The target is a pyridoxamine 5'-phosphate oxidase N-terminal domain-containing protein from Alphaproteobacteria.

Target sequence: MQAEEHQAIKSYYRDYLKDVKLMQLATSKDNQPWLCNVWYVADEDDNIYFISRETRRHSMEIAQNPKVSCTFHKWFERGLGEQGQALVMQGLAKKMSGTEIAKPYDLYQKRYPHLTNFQDLEDFISGQGHHFFYKITPNKIVWWDEKNFDQPRQEIDLKDR

Starting minibinder sequence: SISNENFIKIMNELFRDFKGPEFDELRKEYEKVLKKNGGFTDKQMKSLLKKMVKLIKKHYAQQ

All structures and binding outcomes described here come from computation rather than experiment.

The first variant, L14G, was predicted to stabilize the complex by a large margin. L14, in the binder's first helix, had packed against target T99. Glycine left no side chain there, and its backbone formed a hydrogen bond to T99 instead. The surrounding interface shifted too. Binder E13 and D17 lost their contacts with T99, while binder I10 gained packing against target I125, I56 against T99, and K57 against L121. Glycine usually costs a helix some stability, but here the leucine may have been holding the two proteins apart, so that removing it let the binder settle closer. L14G became the baseline.

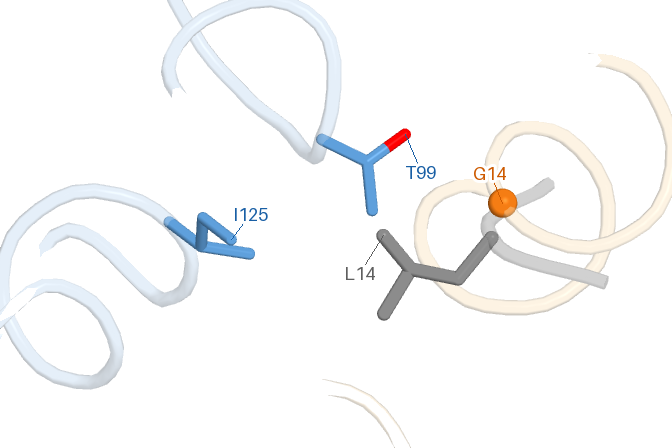
L14G near target T99 and I125, with the old side chain in gray, the new one in orange and the target's residues in blue. In every panel, a dashed line is a polar contact in that particular model; the text counts only contacts that most of the models share.

Y60P gave a large predicted loss. Y60, near the end of the binder's third helix, had rested against target A102, K103 and D106, whereas proline made no lasting contact. The salt bridge between binder K57 and target D120 also disappeared. Proline lacks both the broad ring of tyrosine and the backbone NH that a helix needs for hydrogen bonding, so the loss could reflect missing surface, a distorted helix or both.

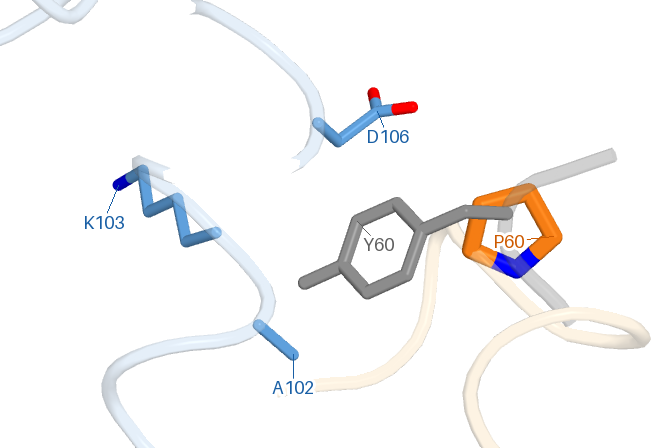
Y60P with target A102, K103 and D106.

Next door, H59Y was predicted to be neutral, and the baseline kept its histidine. Neither residue made a steady contact with the target. Adjacent residues in a helix point roughly 100 degrees apart, which is how a position can sit beside an interface residue yet have little to do with the partner protein.

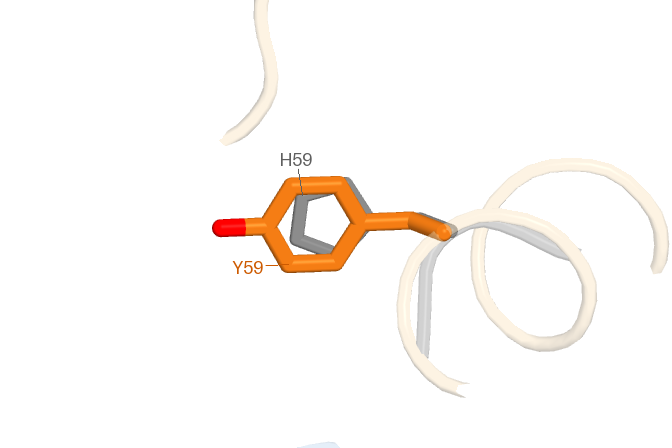
H59Y, with no target residue close enough to be drawn.

L49Q was predicted to weaken binding greatly. L49, in the third helix, had packed against target E122. Glutamine still packed there and added a hydrogen bond to the backbone of E122, so the contacts alone did not explain the result. One possibility is that leucine suited the nonpolar stem of the glutamate and helped hold the binder's own core together. A polar amide must give up water to enter such a site, and a new hydrogen bond does not always repay that cost.

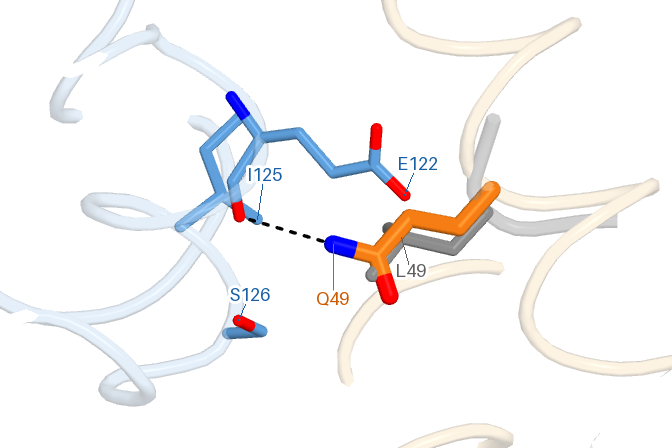
L49Q with target E122, I125 and S126.

The conservative mutation K57R was predicted to be deleterious. Binder K57 had done two jobs, forming a salt bridge with target D120 and packing against target L121. Arginine preserved the packing but lost the salt bridge, despite carrying the same charge. Its longer side chain ends in a broad, flat group, which may have been harder to place against D120 than the compact amino group of lysine.

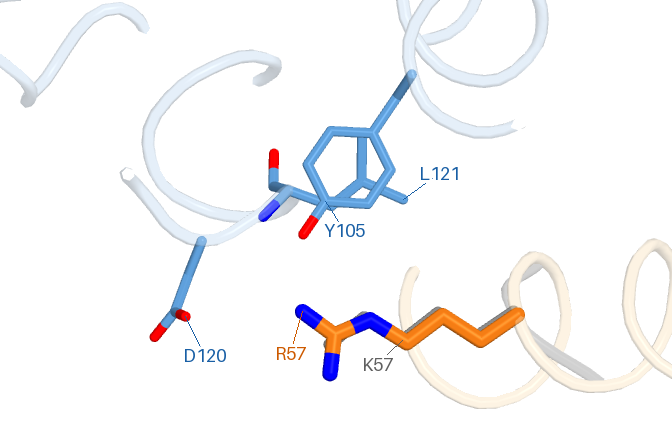
K57R with target Y105, D120 and L121.

G14P was predicted to destabilize the complex severely. Proline packed against target T99, and binder E13 gained a hydrogen bond to that residue, but the backbone hydrogen bond made by G14 was gone. Like the original leucine, proline put side-chain atoms where glycine had allowed a close backbone approach. It may also have bent the first helix. The baseline retained G14.

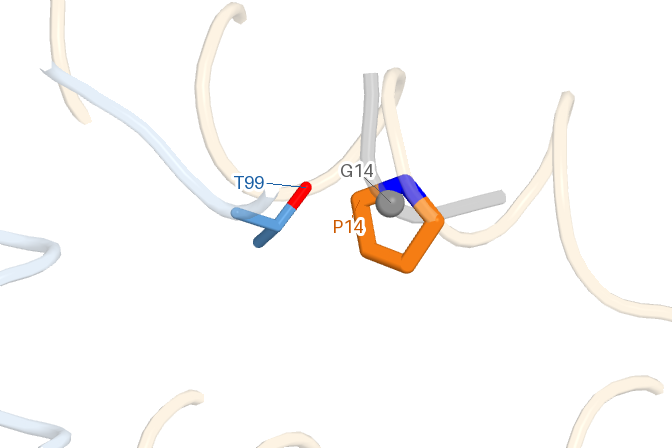
G14P beside target T99.

I56L brought a predicted gain. In the binder's third helix, I56 had packed against target T99 alone. Leucine reached both T99 and A102, and binder M52, one turn away, also came to rest against T99. The two side chains have the same atoms, but leucine branches one carbon farther from the backbone. That shape probably fitted the small nonpolar surfaces of T99 and A102 better, and leucine's greater preference for helices may have helped. The baseline now carried L14G/I56L.

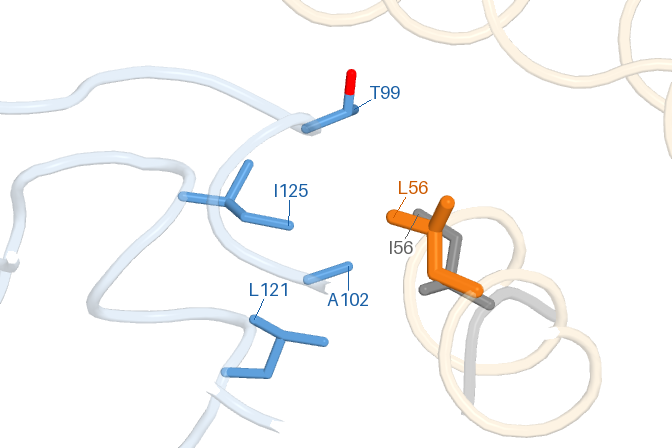
I56L with target T99, A102, L121 and I125.

With G14N came a large predicted loss. Asparagine only grazed target T99, and the backbone hydrogen bond was lost. Elsewhere, binder M52 gained packing against target I125, and binder E13 moved away from the like charge of target E100, but these changes did not make up the difference. Leucine, proline and asparagine differ widely in chemistry, yet each fared much worse than glycine. The simplest inference was that this spot had little room for a side chain.

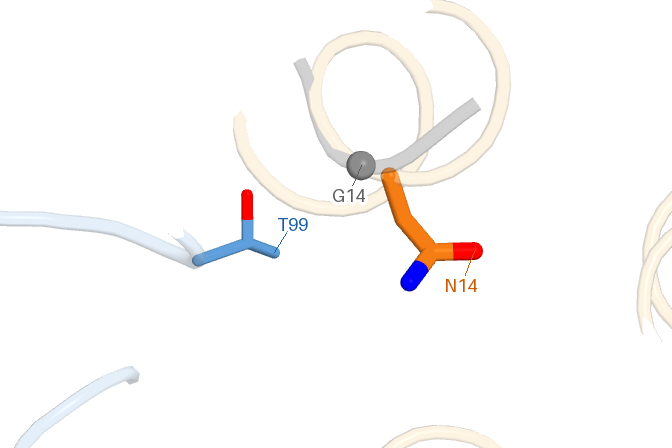
G14N beside target T99.

F18D was predicted to weaken binding. F18, in the loop after the binder's first helix, had only brushed target T99 in the baseline, and aspartate made no steady contact. Binder S1 also lost its backbone hydrogen bond to target Q128, and M52 its packing against T99. Since the direct contact had been so slight, the effect may have been indirect: the aromatic ring could have supported the binder's fold in a way that a small, charged side chain could not.

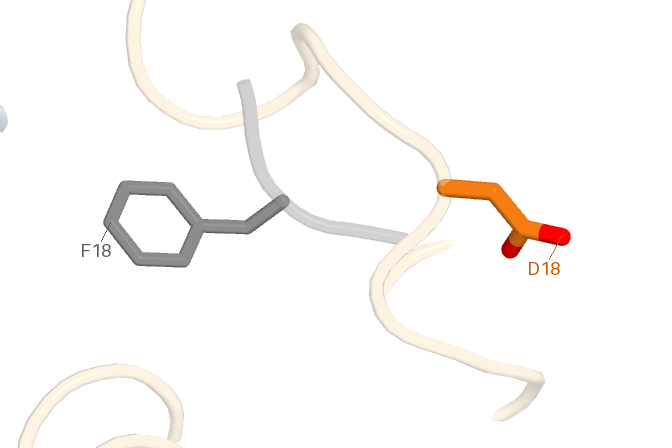
F18D with the old binder laid onto the new pose and no target residue close enough to be drawn.

K46R left predicted binding essentially unchanged and was not carried forward. Both lysine and arginine, at this position in the third helix, made only glancing contact with target E122. The same exchange had been costly at position 57, where lysine formed a salt bridge. Here there was no such pairing to disturb, which probably explains the tolerance.

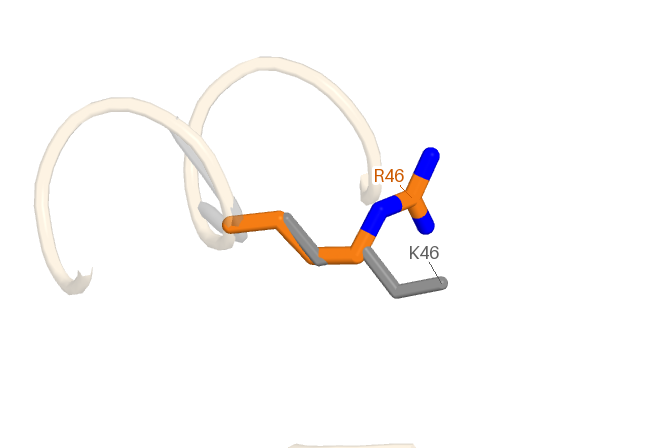
K46R, with no target residue near enough to be shown.

K57F was predicted to be strongly deleterious. Phenylalanine kept the packing against target L121 and added contact with target Y105, but it could not form the salt bridge to D120. Binder E13 also lost a hydrogen bond to the backbone of T99. Both replacements for K57 had thus kept L121, lost D120 and fared worse, suggesting that the salt bridge was the valuable part. The larger loss with phenylalanine was consistent with removing the positive charge altogether and setting a nonpolar ring near an acidic group.

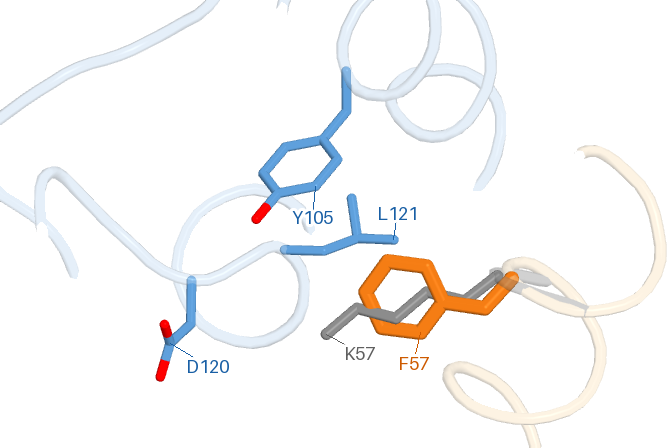
K57F with target Y105, D120 and L121.

I10N was predicted to destabilize the complex. I10, in the binder's first helix, had packed against target I125, a pairing of two hydrophobic side chains. Asparagine still touched I125, hydrogen bonded to its backbone and reached target G98 as well. As with L49Q, an amide had replaced an aliphatic side chain and added a hydrogen bond, yet the design fared worse. Burying nonpolar surface against I125 was probably worth more than the added polar contact.

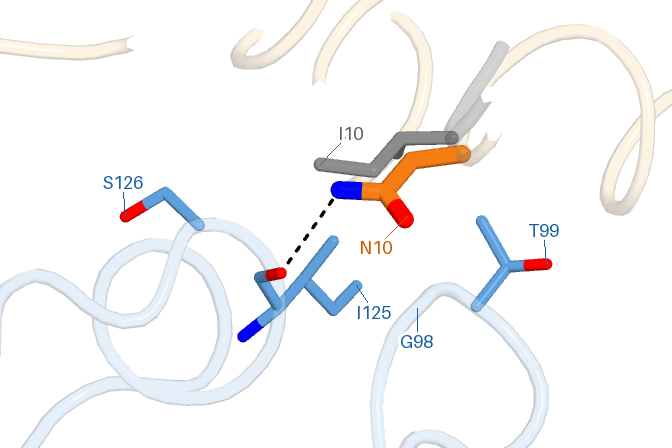
I10N with target G98, T99, I125 and S126.

M52R produced a large predicted loss. Methionine, in the third helix, had packed against target T99. With arginine, the binder could not be placed on the target with confidence, so there were no reliable new contacts to interpret. A long, charged side chain may have been hard to accommodate between the hydrophobic L49 and L56 on the same helical face, though this remained a guess.

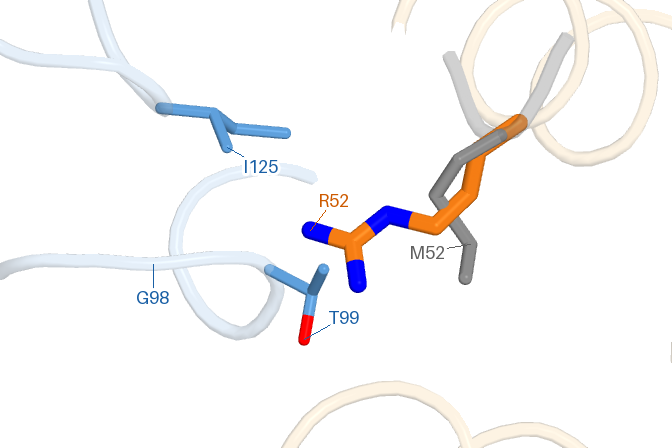
M52R laid onto the earlier design's pose, with target G98, T99 and I125.

E13T was predicted to be neutral, so E13 stayed in the baseline. This first-helix glutamate had hydrogen bonded to the backbone of target T99 while lying close to the negative charge of target E100. Threonine gave up both interactions and made only faint contact with T99. The lost hydrogen bond and the relieved repulsion may have cancelled out, or neither may have mattered much.

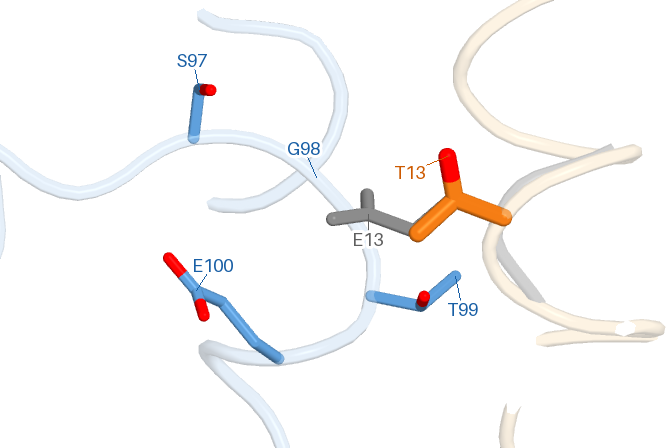
E13T with target S97, G98, T99 and E100.

F18Y likewise made no appreciable difference to predicted binding and was not kept. Tyrosine lightly touched target T99 and A102, where phenylalanine had brushed only T99. The hydrogen bond from binder E13 to T99 and the packing of M52 against T99 were both lost without evident cost. Set beside F18D, this suggested that position 18 benefited from an aromatic ring, with or without a hydroxyl group.

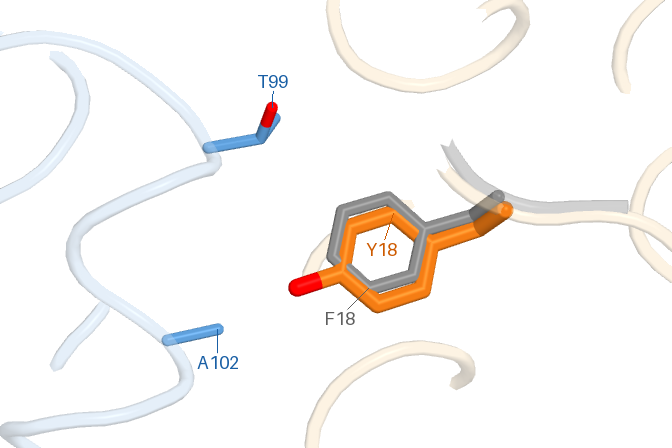
F18Y with target T99 and A102.

At the binder's N terminus, S1G was predicted to be neutral, and the baseline kept serine. The backbone hydrogen bond from S1 to target Q128 gave way to a marginal contact, and binder M52 again stopped packing against T99. Chain ends are often mobile, so their hydrogen bonds may contribute little. These were also the two contacts lost elsewhere in F18D, making them an unlikely explanation for that variant's result.

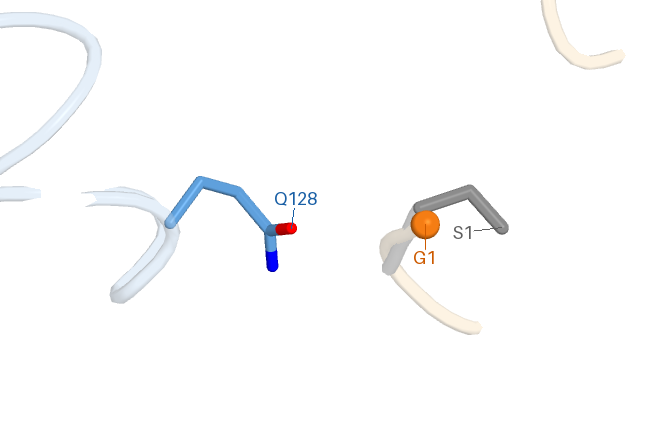
S1G beside target Q128.

L56F was predicted to weaken binding. Phenylalanine kept leucine's contacts with target T99 and A102 and extended to L121 and I125. Binder Y60 gained a backbone hydrogen bond to target K110, and E13 moved away from target E100. However, the backbone hydrogen bond between binder G14 and T99 was lost, along with the packing of M52. The larger ring may have wedged the first helix away from the target. Of the three hydrophobic residues seen at position 56, leucine appeared to offer the best balance of reach and bulk.

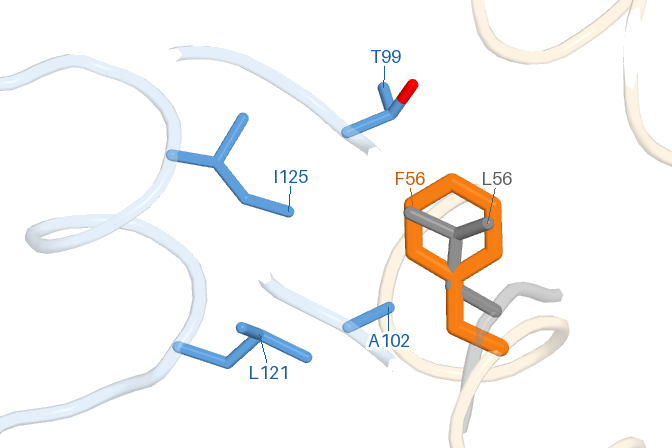
L56F with target T99, A102, L121 and I125.

The best design overall was L14G/I56L, a large predicted gain over the starting binder, with a confidently modelled interface.

Final sequence: SISNENFIKIMNEGFRDFKGPEFDELRKEYEKVLKKNGGFTDKQMKSLLKKMVKLLKKHYAQQ

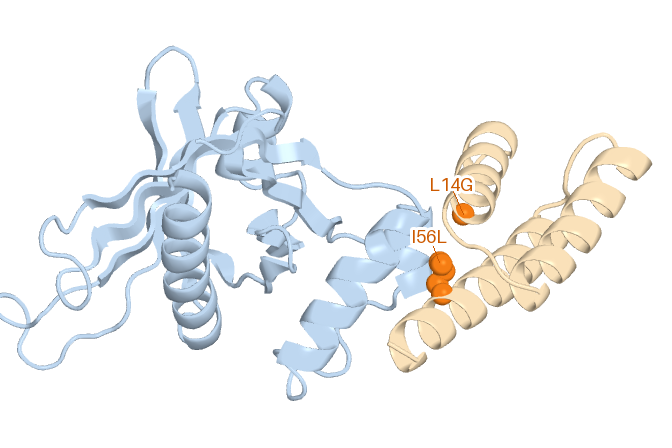
The whole final complex, with the target in pale blue, the binder in pale orange and the positions that differ from the start as orange spheres.

For this target, the predictions favored a close fit against two helical stretches, one bearing T99, A102, K103 and D106, the other L121, E122 and I125. On the binder, they favored glycine at position 14, letting the backbone reach T99, and leucine at 56, covering T99 and A102 without excess bulk. They also favored hydrophobic side chains at 10, 49 and 52, lysine at 57 to pair with target D120, tyrosine over proline at 60, and an aromatic ring at 18. Binder I2 and V53 contacted the target but were never varied, while positions 1, 13, 46 and 59 each tolerated the one mutation tried. The predictions argued against side chains at 14, prolines in the contacting helices, polar or charged replacements for the hydrophobic residues, and any change that broke the salt bridge to D120. Extra contacts alone were a poor guide, since several variants added them and were still predicted to bind more weakly.